Minibinder design against a Bacillales FeS cluster biogenesis protein

The chemical problem at this site was to cover exposed hydrophobic side chains while accommodating the charges and backbone groups scattered among them. The target, an FeS cluster biogenesis domain-containing protein from Bacillales, presented strands on which leucines and a phenylalanine lay beside arginines and a glutamate. These were flanked by glycine-containing loops and a helical segment bearing a tryptophan.

Target sequence, possibly one domain of the protein: MKMNVEQAAALWYKEQMELAEGDALRVFVRLGGCGSVHPGLSLGITKETPRNAGLQQEVEGITFFMEEDNLWYVGDKELRISFDSQYEEISMQVV

Starting binder, 82 residues: QISREDMKIIVDIMLSVLENNENDSPEELAEAIIEELPQHFDDELIDFLRLMVRSLVRNLKRNYPDYEDQKEYVSDVRKRYQ

A model of the two together, with the target as the first chain:
């Protein structure tokens, strides 16, 4: 399993959430939404100090991480966080 | 792997239990949810679902530490899910 955060997505979060170098974002599985992996589940993201990280990547000075007990959502695949310039929005997918 | 139909059943049970159980710990809520699952789920699947459910409940409580906010969120998800 691996994480792939596009530079454009990291810059978008850095601007939108006014993040500083060294800040971190927790990616987590939540109930609700229109997630493509499992009906009724989707991914959320929030600013939080890293704890129990099982998967992480630093992009543009920001650490994106997912905690060990959430990794079942990714399995042996890749967590991809990208910026869709057409709709000007973030996409978080497991591919 | 968990079928799409089974996942819908699991999520529906989770939302029902979470909306109606104010004071239980994540572990207690996870066990309550597991207890409501259909009998056709085998032991290996149940063990995996226990881990999955615990993680989802912990995430929910971390994002909504105030129970009234948590209840409102779960209620909204449940309405849209139906």
């Amino acid at each position: 399993m691996k994480m792939n955060v596009e530079q454009a997505a990291a810059l978008w979060y850095k601007e939108q959430m006014e993040l500083a170098e060294g800040d971190a974002l927790r990616v987590f599985v939540r109930l609700g939404g229109c997630g493509s992996v499992h009906p009724g589940l989707s991914l959320g993201i929030t600013k939080e100090t890293p704890r129990n990280a099982g998967l992480q990547q630093e992009v543009e000075g920001i650490t994106f991480f997912m905690e060990e007990d959430n990794l079942w959502y990714v399995g042996d695949k890749e967590l991809r966080i990208s910026f869709d310039s057409q709709y000007e929005e973030i996409s978080m997918q497991v591919v | 792997q968990i079928s799409r139909e089974d996942m819908k059943i699991i999520v529906d049970i989770m939302l029902s239990v979470l909306e109606n159980n104010e004071n239980d710990s994540p572990e207690e809520l996870a066990e309550a949810i597991i207890e409501e699952l259909p009998q056709h789920f085998d032991d290996e699947l149940i063990d995996f679902l226990r881990l999955m459910v615990r993680s989802l409940v912990r995430n929910l409580k971390r994002n909504y530490p105030d129970y009234e906010d948590q209840k409102e969120y779960v209620s909204d998800v449940r309405k849209r899910y139906q």

All structures and binding effects described here were computed, and none was measured.

In the starting model, the binder's helix 3 ran from target W72 across the strands to target R26 and F28. Helix 1 rested against target L31, H38, P39 and L41, while helix 4 reached target R30, L31, G32 and G40. Each candidate was made from, and compared with, the best design so far, here called the template.

1. With M7L/M52W, the modelled interface deteriorated sharply. In helix 1, leucine met target H38 and P39 as methionine had, and in helix 3 the new tryptophan still lay against target W72. Binder L15 lost touch with target L31. Branched or bulky side chains may fit less readily than flexible methionine, but the largely unchanged contacts did not explain so large a loss.

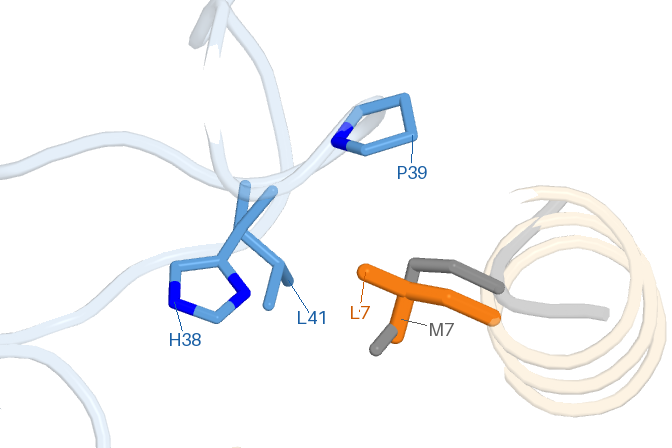
Binder edit M7L with target H38, P39 and L41, showing the old side chain in gray, the new one in orange and target residues in blue. Dashes in these pictures mark polar contacts in a single prediction; the text counts only contacts that most of the models share.

2. M52I/R62E, both in helix 3, was predicted to impair binding severely. Isoleucine kept the contact with target W72. Binder R62 had formed salt bridges with target E48 and E67 despite lying near the like charge of target R26, whereas glutamate paired with R26 alone. Giving up the acidic partners may have cost more than relieving the repulsion gained, although the isoleucine could also have contributed.

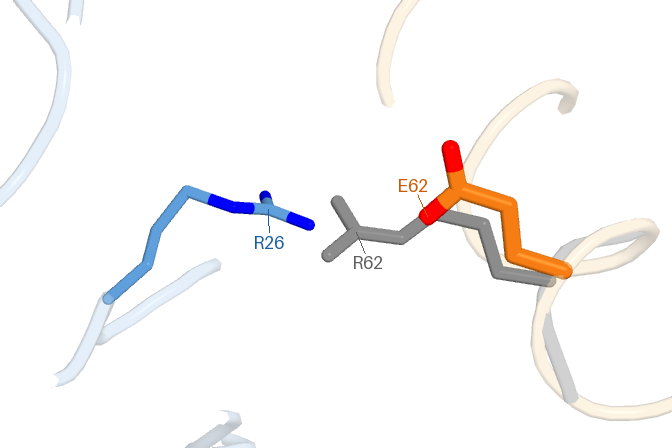
Binder edit R62E beside target R26, with the old binder laid onto the new pose.

3. Q1S/D24A was superior by the score and became the template. Neither loop position had a stable contact with the target, before or after. Elsewhere, binder M7 moved from target H38 and P39 to L41, binder L51 reached target W72, and target L31 gained binder L56 while losing L15. Any benefit was presumably indirect, and the contacts did not reveal how these edits produced it.

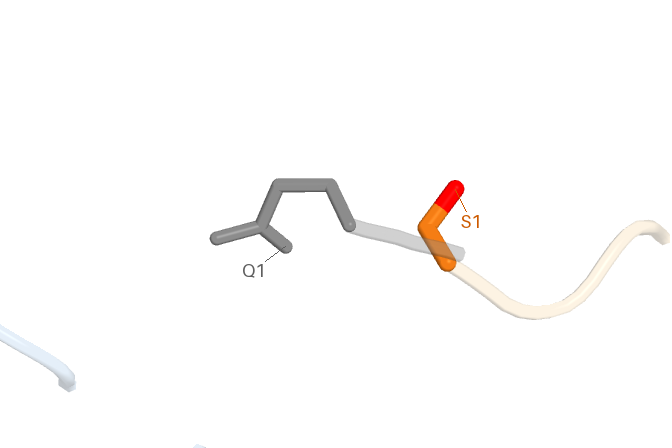
Binder edit Q1S, with no target residue near enough to be drawn.

4. N59V/Y81R was predicted to diminish binding greatly. Binder N59, in helix 3, had rested on target F28 while hydrogen bonding to target R26, N70 and the V29 backbone. Valine kept only the F28 contact. In helix 4, arginine lost the packing and backbone hydrogen bond that tyrosine had made with target G40. Leaving the target's polar groups without the asparagine amide was a plausible cost, though the two edits could not be separated.

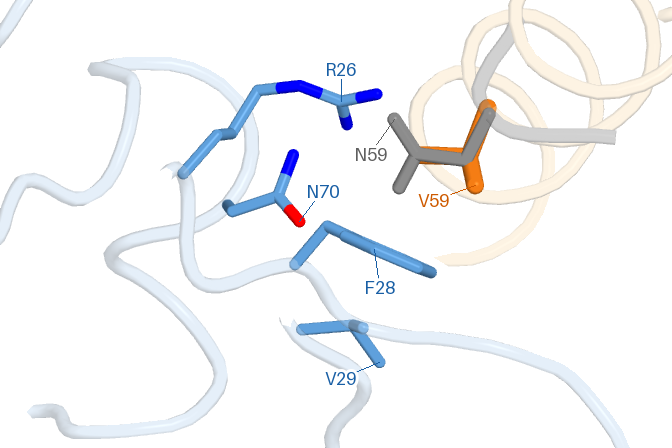
Binder edit N59V among target R26, F28, V29 and N70.

5. The helix 3 candidate L51H/L56M was far inferior by the score. Histidine stayed against target W72, offering a more polar surface than leucine. Methionine retained the contacts of binder L56 with target V29, R30 and L31, but not L41. Binder Y73 also lost its hydrogen bond to target R30, and binder V77 left target G32, suggesting that the disturbance spread to helix 4.

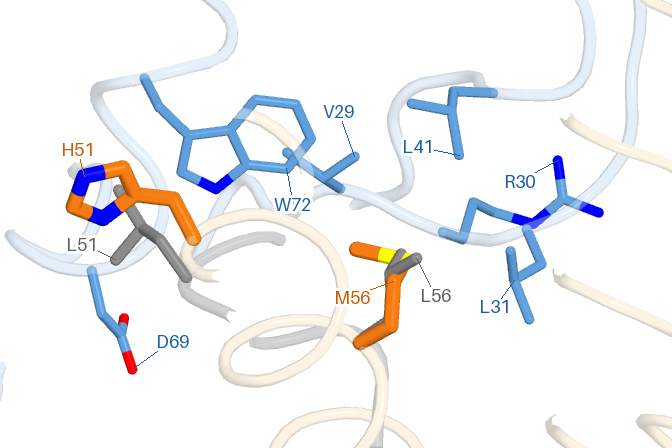
Binder edits L56M and L51H with target V29, R30, L31, L41, D69 and W72.

6. N63I/Y81H left predicted binding about the same, and the template was kept. Binder N63, in helix 3, had hydrogen bonded to target R26. Isoleucine gave that up but stayed on target F28 and reached T46. Histidine only grazed target G40, where tyrosine had packed and hydrogen bonded. Either those bonds mattered little or new packing, including the return of binder M7 to target H38 and P39, offset their loss.

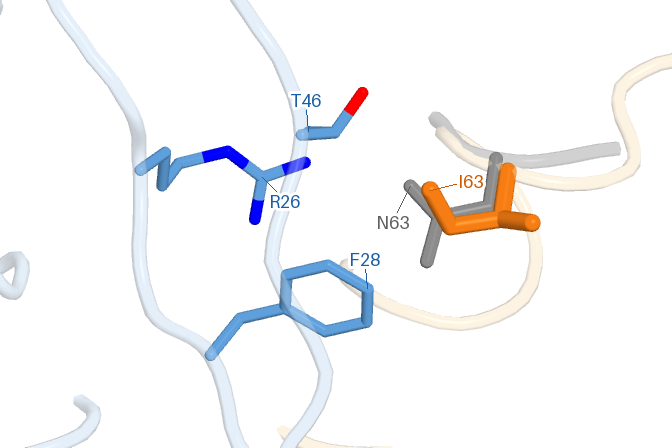
Binder edit N63I near target R26, F28 and T46.

7. L51I/L56V was roughly level by the score and was not carried forward. Isoleucine preserved the contact with target W72, while the shorter valine kept target L31 but no longer reached V29, R30 or L41. Binder S55 gained a hydrogen bond to the target D69 backbone, and binder F48 met target H38. Helix 3 apparently tolerated this aliphatic pair, perhaps because neighbouring contacts compensated.

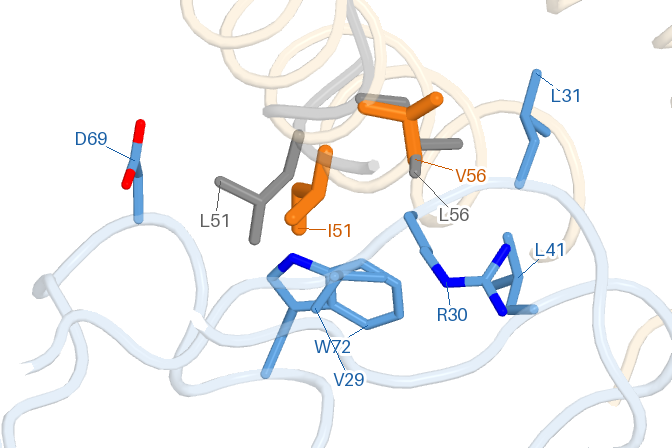
Binder edits L56V and L51I with target V29, R30, L31, L41, D69 and W72.

8. M52I/Y81L made the modelled interface deteriorate badly. In the template, binder M52 spanned target L41 and W72, but isoleucine reached only W72. Leucine at binder position 81 scarcely met target G40 and had no hydroxyl to bond with its backbone. A shorter, branched residue at position 52 may have been a poor bridge between the two hydrophobic side chains, although that edit was not tested alone.

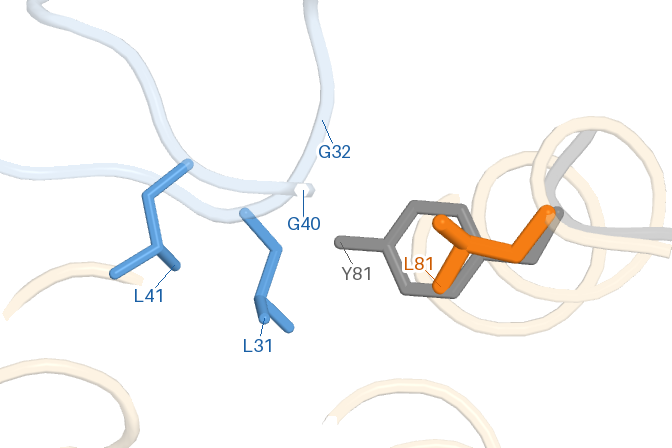
Binder edit Y81L with target L31, G32, G40 and L41.

9. L51I/N59F was predicted to impair binding heavily. Isoleucine again lay against target W72. Phenylalanine covered target F28, R30 and L31 but made none of asparagine's hydrogen bonds, and binder N63 lost its bond to target R26 as well. Since L51I had been tolerated in candidate 7, suspicion fell on N59F, whose added hydrophobic contact seemed a poor exchange for a polar network.

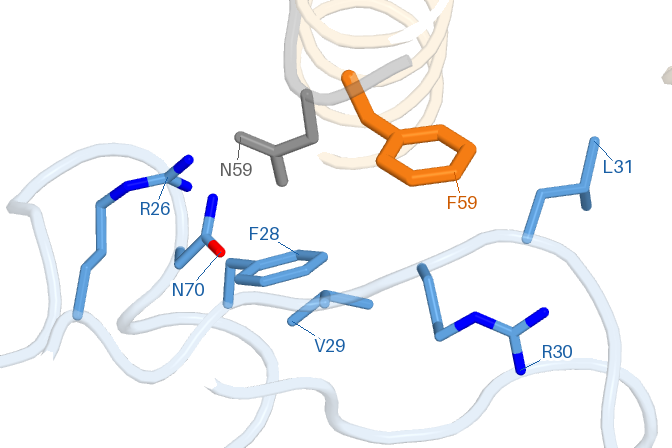
Binder edit N59F among target R26, F28, V29, R30, L31 and N70.

10. S55N/Y73F proved markedly inferior by the score. In helix 3, asparagine kept serine's hydrogen bond to target W72, added one to the target D69 backbone and touched N70. In helix 4, phenylalanine still lay against target R30 and L31, but tyrosine's hydrogen bonds to R30 and the L31 backbone were gone. The missing hydroxyl was a plausible cause, as was crowding by the larger residue at binder position 55.

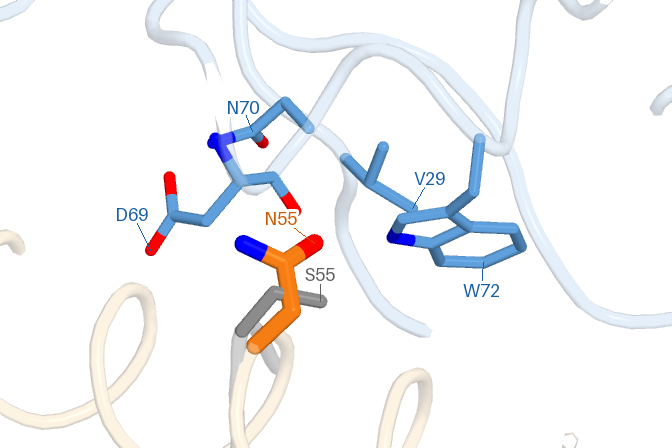
Binder edit S55N with target V29, D69, N70 and W72.

11. R62E/N63T was predicted to diminish binding. Glutamate formed salt bridges with target R26 and R51, but it surrendered arginine's bridges to target E48 and E67 and sat near the negative charge of E48. Threonine lost asparagine's bond to target R26 and only brushed F28, while binder Y81 left target G40. This patch of mixed charge again seemed better served by arginine, though the edits were confounded.

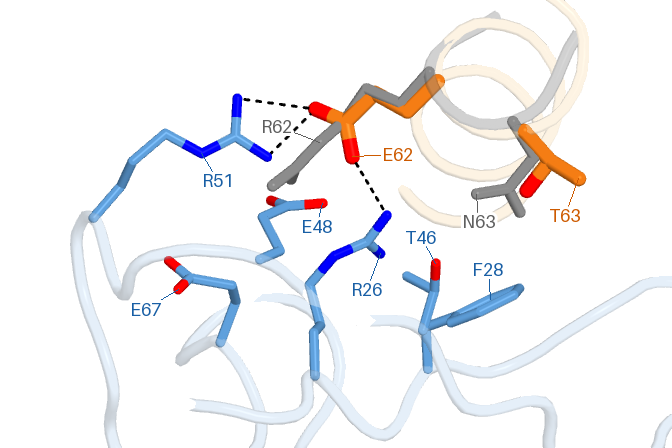
Binder edits R62E and N63T with target R26, F28, T46, E48, R51 and E67.

12. The modelled interface deteriorated with M52I/R58K. In helix 3, lysine retained arginine's salt bridge to target D69 and added another to E67, while isoleucine once more held target W72 without reaching L41. The recurrence pointed toward the value of methionine's reach, without clearing the lysine. An extra surface salt bridge often yields little, because both charges must shed water to form it.

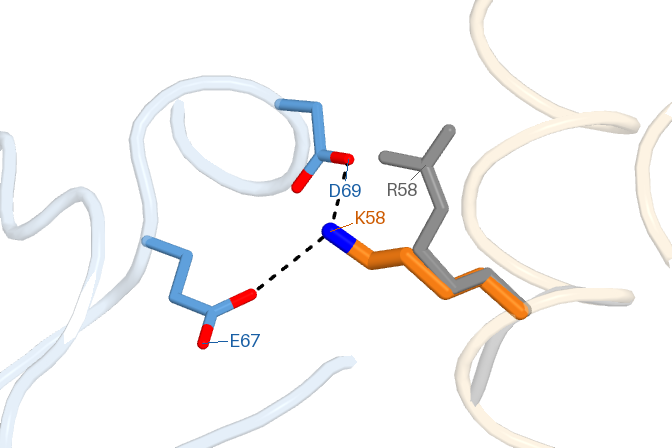
Binder edit R58K beside target E67 and D69.

13. N59A/V77L was far inferior by the score, and the binder could not be placed reliably on the target. There were therefore no new contacts to interpret. Alanine removed the amide that had bonded to target R26, N70 and the V29 backbone, while leucine enlarged a helix 4 side chain that had fitted against target L31 and G32. Either change might have unsettled the complex.

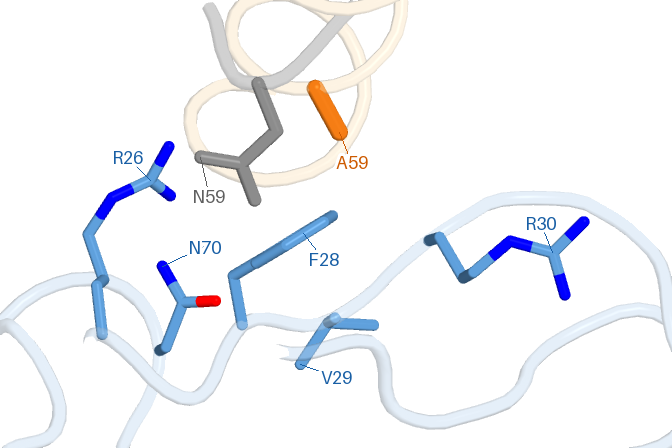
Binder edit N59A with target R26, F28, V29, R30 and N70.

14. F48M/R62V, in helix 3, was predicted to impair binding greatly. Methionine took over phenylalanine's contact with target W72, though without an aromatic face. Valine hardly reached target R26 and could not pair with target E48 or E67, and binder N63 lost its bond to R26. Binder R58 picked up target E67, but this apparently fell short of replacing the long cationic side chain, the ring, or both.

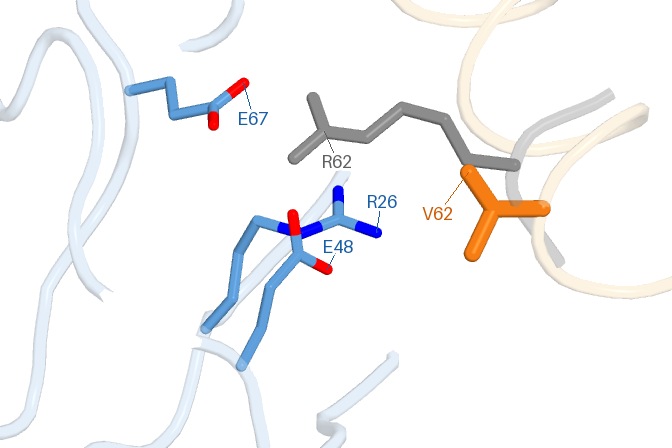
Binder edit R62V near target R26, E48 and E67.

15. With V77E/Y81L in helix 4, the modelled interface improved, and this candidate became the template. Glutamate lay against target L31 and G32 as valine had, presumably through its methylene groups, while leucine largely withdrew from target G40. Binder Y73 and V74 now packed against target L31 in place of binder M14 and L56, and binder F48 reached target H38. Better seating of helix 4 may explain the gain, which could not be assigned to either edit. Tyrosine's bond to G40 was evidently dispensable in this setting.

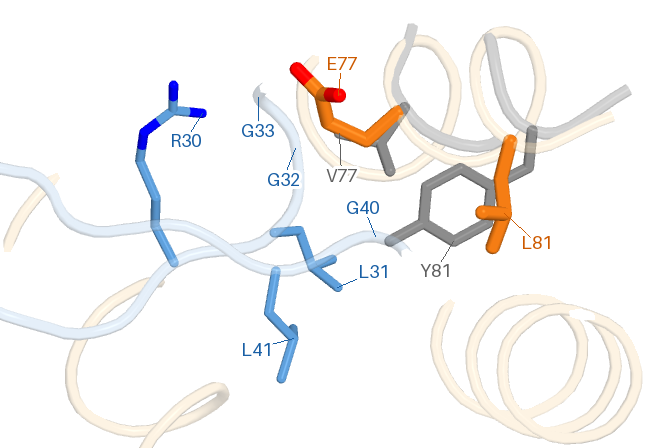
Binder edits V77E and Y81L with target R30, L31, G32, G33, G40 and L41.

16. F48W/L56P was predicted to diminish binding drastically. Tryptophan kept phenylalanine's contact with target H38 but lost W72. Proline still touched target V29 and L41 and exchanged R30 for L31, from which binder V74 and E77 withdrew. Proline lacks the backbone NH needed for helical hydrogen bonding, so strain in helix 3 may have compounded the lost aromatic contact.

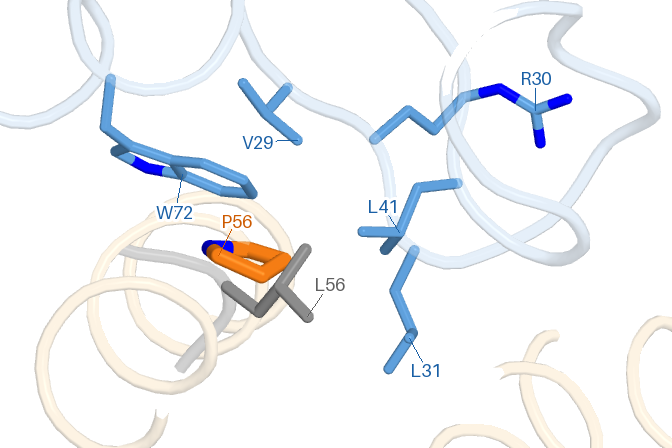
Binder edit L56P with target V29, R30, L31, L41 and W72.

17. Under I2L/N59D, the modelled interface deteriorated steeply. Binder position 2, in a loop, only skimmed target H38 and P39 with either residue. Aspartate formed a salt bridge with target R26 but lost asparagine's contacts with F28, N70 and the V29 backbone, and binder Y73 lost its bond to target R30. Aspartate is nearly the same shape as asparagine but cannot donate side-chain hydrogen bonds, which suggested that the site needed a donor here.

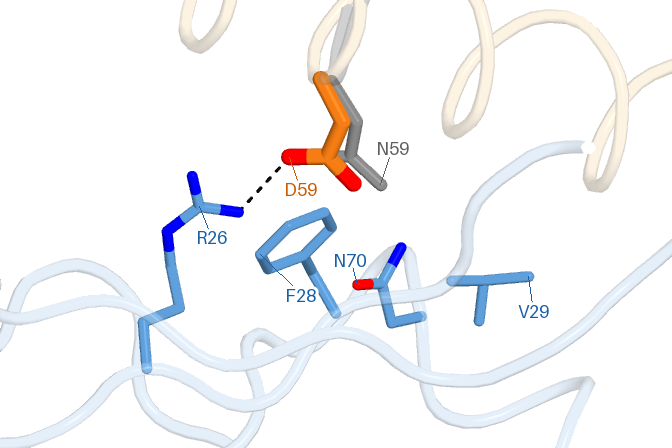
Binder edit N59D among target R26, F28, V29 and N70.

18. V74I/E77D, in helix 4, was greatly inferior by the score. Both positions lost contact with target L31, although aspartate stayed on target G32 and gained a salt bridge with R30. The binder shifted on the target, and its M7 and M52 both left target L41. These conservative edits seemed to cost more in hydrophobic packing than the new charge pair returned.

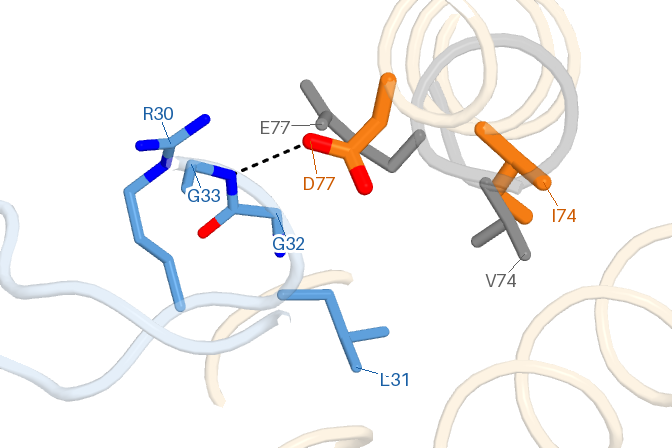
Binder edits E77D and V74I with target R30, L31, G32 and G33.

The best design overall was candidate 15, which carried Q1S/D24A/V77E/Y81L. It was predicted to improve binding over the starting design, and its interface was modelled with confidence.

Final binder sequence: SISREDMKIIVDIMLSVLENNENASPEELAEAIIEELPQHFDDELIDFLRLMVRSLVRNLKRNYPDYEDQKEYVSDERKRLQ

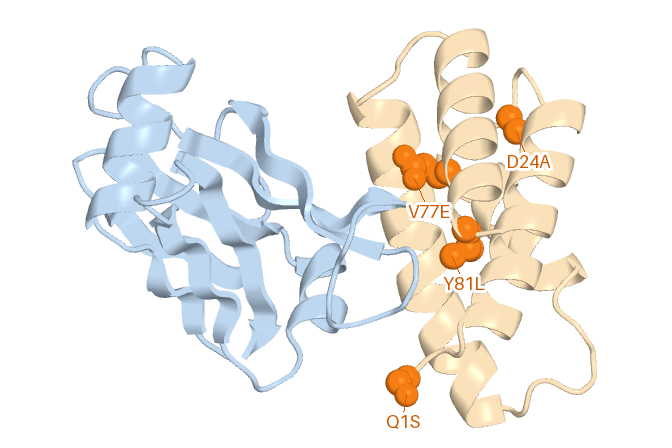
The whole final complex, with the target in pale blue, the binder in pale orange and side chains that differ from the start as orange spheres.

Because edits always came in pairs, the preferences at single positions remained inferences. The predictions favored an interface carried by binder helix 3, with asparagine at position 59 bonding to target R26, N70 and the V29 backbone. Every candidate that replaced it fared far worse. They also favored arginine at binder position 62 for target E48 and E67, and flexible methionine at 52 to span target L41 and W72. Binder F48, L51 and S55 surrounded that tryptophan, and binder R58 paired with target D69. Binder positions 51 and 56 tolerated isoleucine and valine together, and 63 did not have to be polar.

In helix 4, the predictions favored a hydrogen-bonding tyrosine at 73, with valine at 74 and glutamate at 77 fitting against target L31, while 81 needed no aromatic ring. They argued against proline within helix 3, tryptophan at binder positions 48 or 52, isoleucine at 52, removing the positive charge at 62, and trading established packing or hydrogen bonds for a new salt bridge.